The starting design was a 126-residue nanobody that sat against a DUF4286 family protein, with all three complementarity-determining regions (CDRs) meeting a patch of helix and strand. Every structure and every change in binding described here came from computation, not from measurement.

Target sequence: MLIYNTTFQVDDAVHDNFLIWIKESYIPEVQKHGTLKAPRICRILSHRDDGSSYSLQWEVESSGLLHRWHMEQGVRLNDELTKIFKDKVVGFPTLMEIVE

Starting nanobody, numbered sequentially: AVQLQASGGGFVQPGGSLRLSCAASGFNFLWYSMGWFRQAPGKEREFVSAIRALEGTTYYADSVKGRFTISRDNSKNTVYLQMNSLRAEDTATYYCARTSFYDDDGVYIPEEYDVWGQGTQVTVSS

The two are predicted to dock like this:
Amino acid sequence: MLIYNTTFQVDDAVHDNFLIWIKESYIPEVQKHGTLKAPRICRILSHRDDGSSYSLQWEVESSGLLHRWHMEQGVRLNDELTKIFKDKVVGFPTLMEIVE
Amino acid sequence: AVQLQASGGGFVQPGGSLRLSCAASGFNFLWYSMGWFRQAPGKEREFVSAIRALEGTTYYADSVKGRFTISRDNSKNTVYLQMNSLRAEDTATYYCARTSFYDDDGVYIPEEYDVWGQGTQVTVSS
């Protein structure tokens, strides 16, 4: 079981629109595909003058399944994010393994 | 623009070591497998090593296994090739390349790689 994390840096100018989009469009669309599960979105507590940071985490069974999801859906959704928010939202993906 | 910049080549004596670097820009590095290939004058381009996207499974040609180590640093968008115990037969231009192909077999196939660096020369001589 792996965790697919994306850390989003979000400019204040688009903050509310980003939260609506992530919760009402992005997360439901990814859940519908069925490969990524158990989404969790958290605000990263930090001192920033020019924006907020968010972590969106998904559970995925394998890196092969994650790669297939990316090719089938992730590329298109990332292009959509860039079209809507341009440089005001930037995502940094990280793949993690759960360590007990 | 999508670019790969290989560096770190040079002249070295047999038994010596070099570390090649390949800096990537213009694309989401995490999702791509990266490979090193080499070509000596008058020979076919040959597979050296690859590192898979995401979890970083490593692959080596038999001729370099145990002597070369591939690694990647996703935070720096860079892939490395540590070359130890160098031999005259390792003399070649070394190229880094990327592929979106994820299967084990695809990492060996030059035609599956869609972006290539300009290469860096490695010369192993007394």

In CDR1, binder Leu30 and Trp31 reached the target's strand residues Pro93 and Tyr4, respectively. Trp31 also met the helical face running from target Ser63 to His70, as did binder Leu54 and Glu55 in CDR2 and Ser100 and Tyr102 in CDR3. Each trial modified the best design so far, termed the template.

The first trial combined Leu30→Gly, Trp31→Phe and Tyr102→Thr. Leu30 had rested on target Pro93, Trp31 on Tyr4, Leu66 and His70, and Tyr102 on Ser63, Gly64 and His67. Predicted affinity fell. No reliable pose emerged; lost packing surface was a plausible cause, but no single substitution could be blamed.

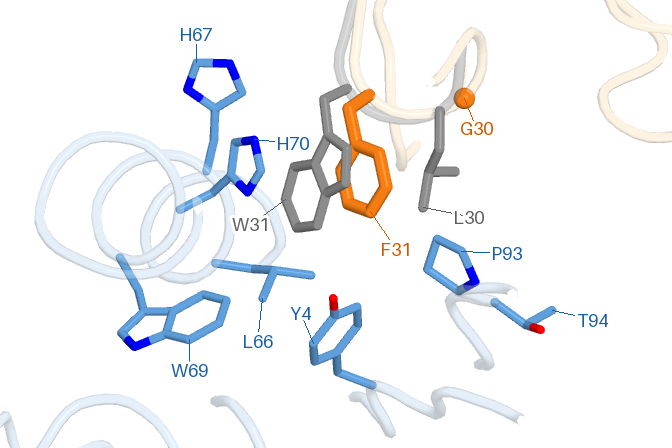
Trp31→Phe and Leu30→Gly overlaid on the template's pose, with old side chains gray, new ones orange and target residues, including Tyr4, Leu66 and Pro93, blue. The close-ups each come from a single predicted structure, whose polar contacts are dashed; the description keeps to bonds found in a majority of the models.

The second trial introduced Trp31→Gln, Leu54→His and Ser100→Arg. Trp31 had bridged helix and strand, Leu54 had touched target Ser63, Leu66, His67 and Leu95, and Ser100 had made a backbone hydrogen bond to His67. The set was predicted to be strongly deleterious. The variant could not be placed confidently, perhaps because polar groups suited the surface around target Leu66 poorly.

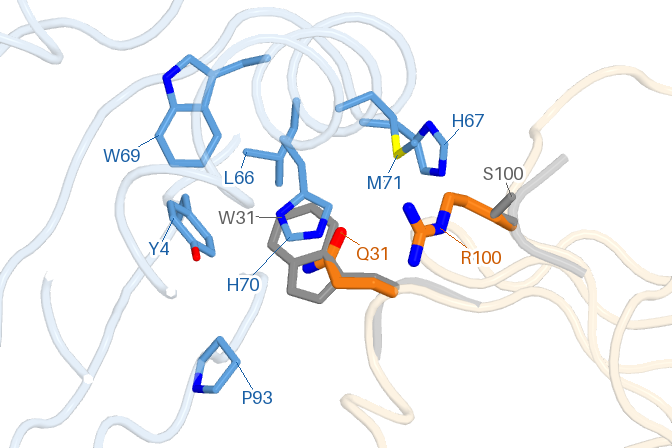
Trp31→Gln and Ser100→Arg overlaid on the template's pose, near target Tyr4, His67 and Met71.

Leu30→His, Glu55→Asp and Tyr102→Pro next altered the contact with target Pro93 and both residues hydrogen-bonded to Ser63. They were expected to hurt binding. The new contacts were uncertain, although proline could not have supplied tyrosine's aromatic ring or hydroxyl.

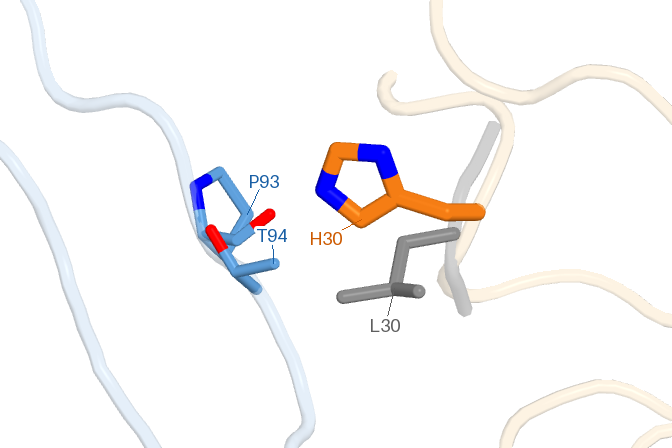
Leu30→His overlaid on the template's pose, beside target Pro93 and Thr94.

In the fourth trial, Trp31→Glu, Leu54→Ser and Ser100→His replaced both residues covering target Leu66 and the backbone partner of His67. Predicted affinity fell sharply. No dependable pose was found; trading two hydrophobic side chains for a charged and a small polar one may have weakened packing.

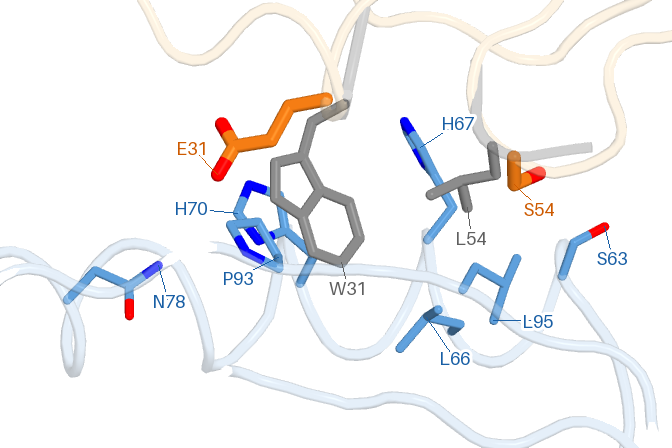
Trp31→Glu and Leu54→Ser overlaid on the template's pose, near target Leu66, His70 and Leu95.

The fifth trial paired Asn28→Trp with Glu55→Gln. Asn28 had only grazed target Pro93, while Glu55 had hydrogen-bonded to Ser63. The pair was predicted to diminish binding. With the geometry unresolved, added bulk and lost charge were both possible causes.

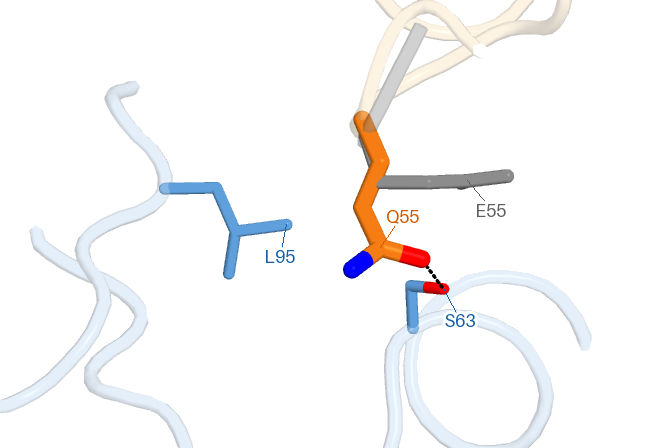
Glu55→Gln with target Ser63 and Leu95.

Trp31→Met, Ser100→His and Tyr102→Thr followed, at positions that had lined the target helix from Ser63 to His70. The combination was predicted to be deleterious. Its pose was uncertain, but removing two large aromatic side chains may have left the helix poorly covered.

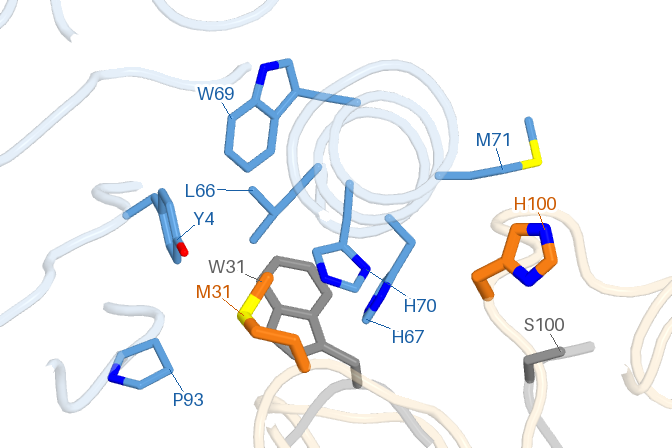
Trp31→Met and Ser100→His near target Tyr4, Leu66, His67 and His70.

The seventh trial made Glu55→Ile and Tyr102→Arg, where both original residues had packed and hydrogen-bonded against target Ser63. Predicted affinity dropped steeply. No convincing pose resulted. Isoleucine's side chain cannot hydrogen-bond, and flexible, charged arginine was probably a poor replacement for a ring.

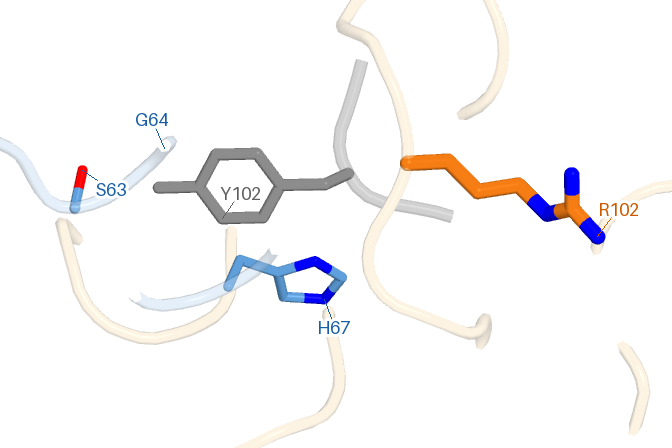
Tyr102→Arg overlaid on the template's pose, beside target Ser63, Gly64 and His67.

In the eighth trial, Ser100→Glu alone changed the residue joined to target His67 by a backbone hydrogen bond. It was predicted to be beneficial and entered the template. The bond persisted, and binder Asn28 settled against target Pro93. Glutamate itself gained no contact, so the benefit had no clear structural explanation.

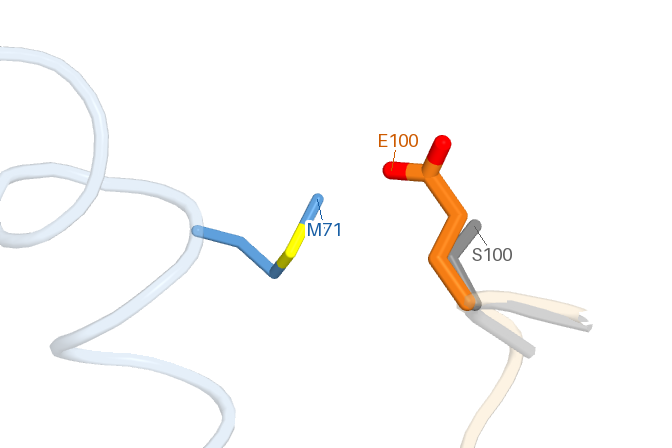
Ser100→Glu with target Met71.

The ninth trial combined Leu30→Phe, Trp31→Phe and Tyr102→Phe. Leu30 had touched only target Pro93, Trp31 had met Tyr4, Leu66 and His70, and Tyr102 had covered Gly64 and His67 while hydrogen-bonding to Ser63. Predicted affinity rose, and all three were carried forward.

Phe30 now reached target Tyr4, Pro93, Thr94 and Leu95, Phe31 kept tryptophan's partners, and Phe102 lay over Ser63, Gly64 and His67 without the hydrogen bond. Binder Glu100 gained contact with target Met71, whereas binder Asn28 and Leu54 lost their packing against Pro93 and Leu95, respectively. Broader coverage of the strand may have helped, although the substitutions were not separated.

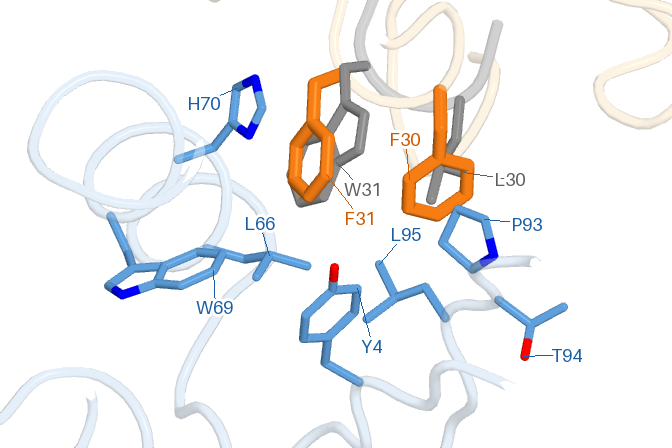
Trp31→Phe and Leu30→Phe near target Tyr4, Leu66, His70, Pro93 and Leu95.

Phe31→Ser and Leu54→Phe then replaced the ring facing target Tyr4, Leu66 and His70 and the leucine facing Ser63, Leu66 and His67. The pair was expected to hurt binding severely. No pose could be trusted; serine may have left a gap, or phenylalanine may have crowded the helix.

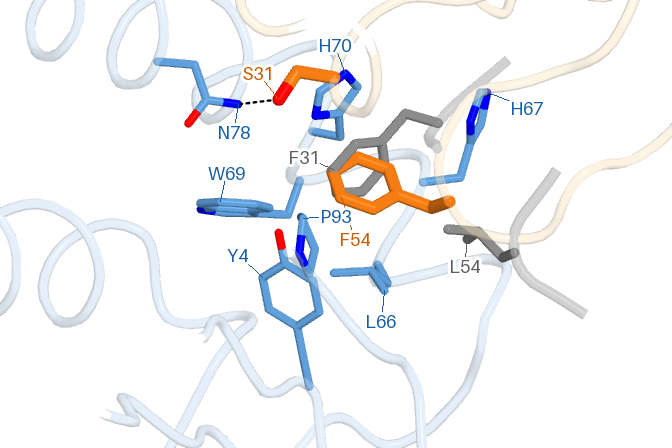
Leu54→Phe and Phe31→Ser near target Tyr4, Leu66, His67 and His70.

The eleventh trial introduced Tyr32→Asp and Arg52→His. Tyr32 had leaned on target Met71, and Arg52 had only brushed Ser63. The substitutions were predicted to boost binding, and the variant became the template. Neither new residue held a steady target contact, but binder Phe31 gained a backbone hydrogen bond to target His67, suggesting an indirect effect on how CDR1 sat.

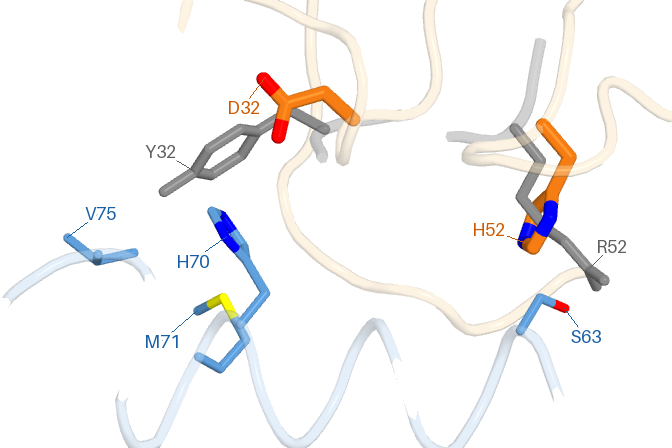
Tyr32→Asp and Arg52→His with target Ser63, His70, Met71 and Val75.

The twelfth trial isolated Phe31→Trp, where phenylalanine had contacted target Tyr4, Leu66 and His70 and made that backbone bond. Predicted affinity fell. Tryptophan kept these interactions and added target Trp69, so the contacts did not explain the loss. The smaller ring may simply have fitted more comfortably.

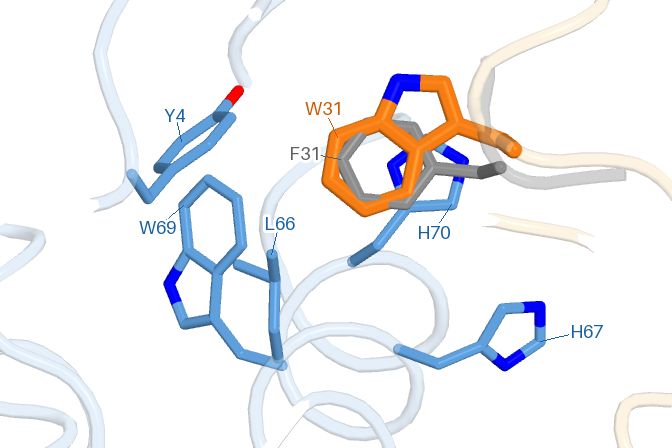
Phe31→Trp among target Tyr4, Leu66, His67, Trp69 and His70.

Phe31→Trp was next paired with Phe102→Tyr, changing the ring beside target Tyr4 and the ring over Ser63, Gly64 and His67. This was predicted to be deleterious. Trp31 added packing against target His67 and Trp69, and Tyr102 hydrogen-bonded to Ser63, but binder Glu100 lost its backbone bond to His67. Any benefit from the hydroxyl apparently failed to offset the tryptophan.

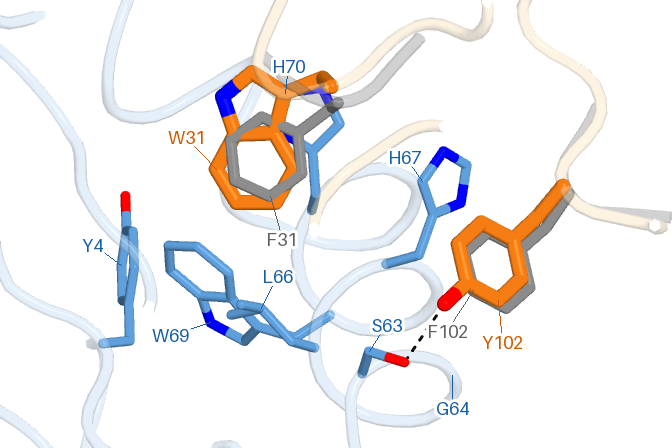
Phe31→Trp and Phe102→Tyr near target Tyr4, Ser63, His67 and Trp69.

The fourteenth trial combined Phe31→Trp, Asp32→Tyr and Phe102→Tyr. Both phenylalanines had lain on the target helix, while Asp32 had no stable partner. The set was expected to hurt binding. Trp31 reached target Trp69 and Tyr102 bonded to Ser63, but Tyr32 made no lasting contact. Position 31 lost its backbone bond to His67, possibly reflecting a shift in CDR1.

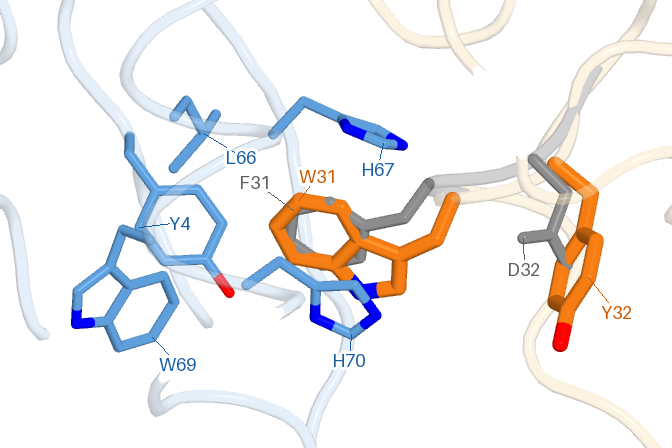
Phe31→Trp and Asp32→Tyr near target Tyr4, Leu66, Trp69 and His70.

The fifteenth trial made only Phe31→Trp and Asp32→Tyr, replacing the ring against target Tyr4, Leu66 and His70 and its unengaged neighbor. Predicted affinity declined. Trp31 kept that packing but lacked the backbone bond, while binder Leu54 lost target His67 and binder Phe102 lost Ser63 and Gly64. Changes in CDR1 thus appeared to loosen the other loops.

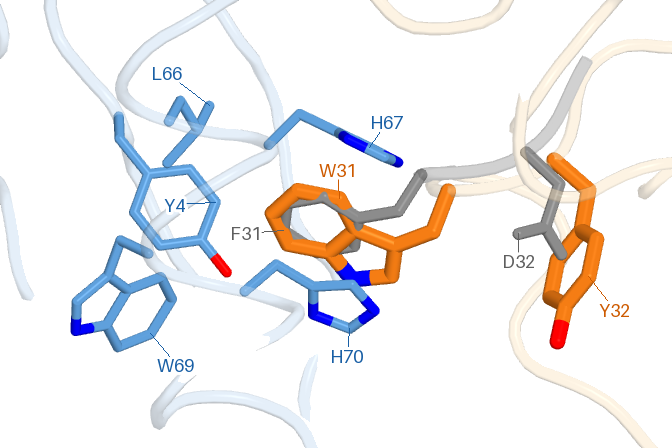
Phe31→Trp and Asp32→Tyr with target Tyr4, Leu66, His67 and His70.

Asp32→Tyr was then tested alone, at a position with no persistent target contact. It was predicted to diminish binding. Tyrosine regained target Met71, so direct contacts did not account for the preference. Aspartate may have better suited the loop's conformation or its exposure to solvent.

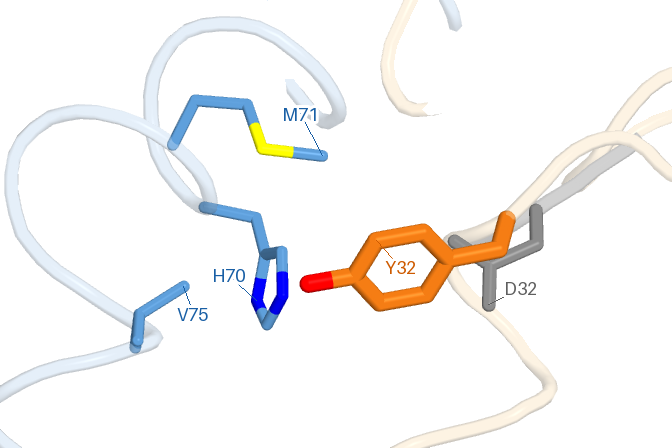
Asp32→Tyr with target His70, Met71 and Val75.

The seventeenth trial combined Phe31→Trp, His52→Arg and Phe102→Tyr. The two rings had covered the target helix, whereas His52 had no steady partner. The set was predicted to be deleterious. Trp31 added target Trp69, Tyr102 bonded to Ser63, Arg52 remained unengaged, and binder Glu55 lost its packing against Ser63. Tryptophan, unfavorable alone, could have accounted for the decline, leaving the other two effects unresolved.

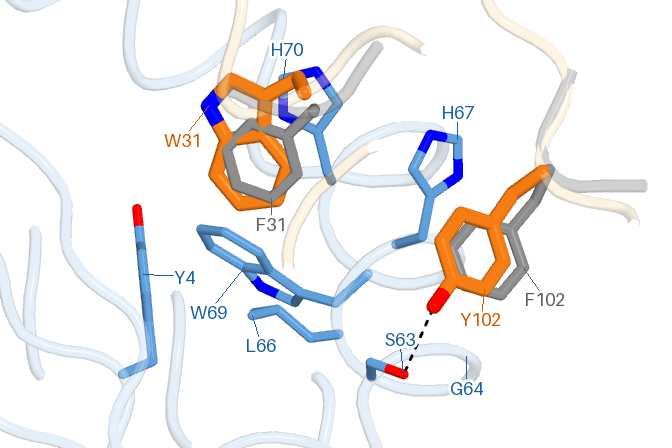
Phe31→Trp and Phe102→Tyr with target Tyr4, Ser63, Gly64 and Trp69.

The best design overall came from the eleventh trial and carried Leu30→Phe, Trp31→Phe, Tyr32→Asp, Arg52→His, Ser100→Glu and Tyr102→Phe. Its predicted binding was far better than that of the starting design, and its interface was modelled with moderate confidence.

Final sequence: AVQLQASGGGFVQPGGSLRLSCAASGFNFFFDSMGWFRQAPGKEREFVSAIHALEGTTYYADSVKGRFTISRDNSKNTVYLQMNSLRAEDTATYYCARTEFFDDDGVYIPEEYDVWGQGTQVTVSS

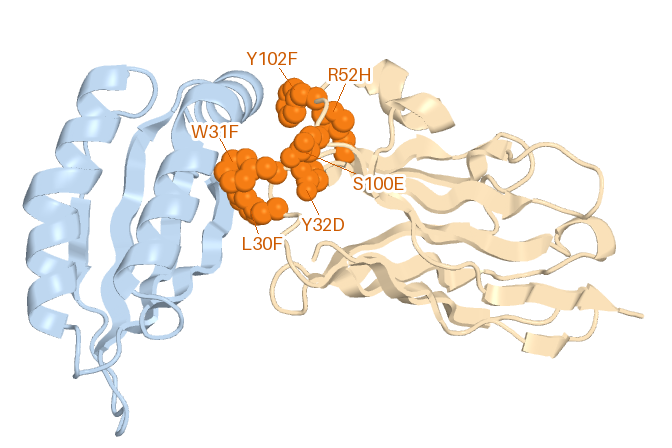
The final complex, with the target pale blue, the binder pale orange and side chains differing from the start as orange spheres.

Taken together, the predictions favored a binder that covered this target's helix and strand with hydrophobic side chains. In the final model, Phe30 lay on target Pro93 and Thr94, Phe31 on Tyr4, Leu66 and His70, Leu54 on Ser63, Leu66 and His67, and Phe102 on Ser63, Gly64 and His67. Binder Glu55 hydrogen-bonded to target Ser63, while Phe31 and Glu100 made backbone hydrogen bonds to His67. Single substitutions supported phenylalanine over tryptophan at 31, aspartate over tyrosine at 32, and glutamate over serine at 100; the other preferences rested on combinations.

The predictions disfavored combinations that removed the aromatic ring at 31 or 102 or replaced Leu54 or Glu55. They also argued against adding bulk merely to reach target Trp69 or Met71, since a larger side chain could touch more of the target and still be expected to bind less well.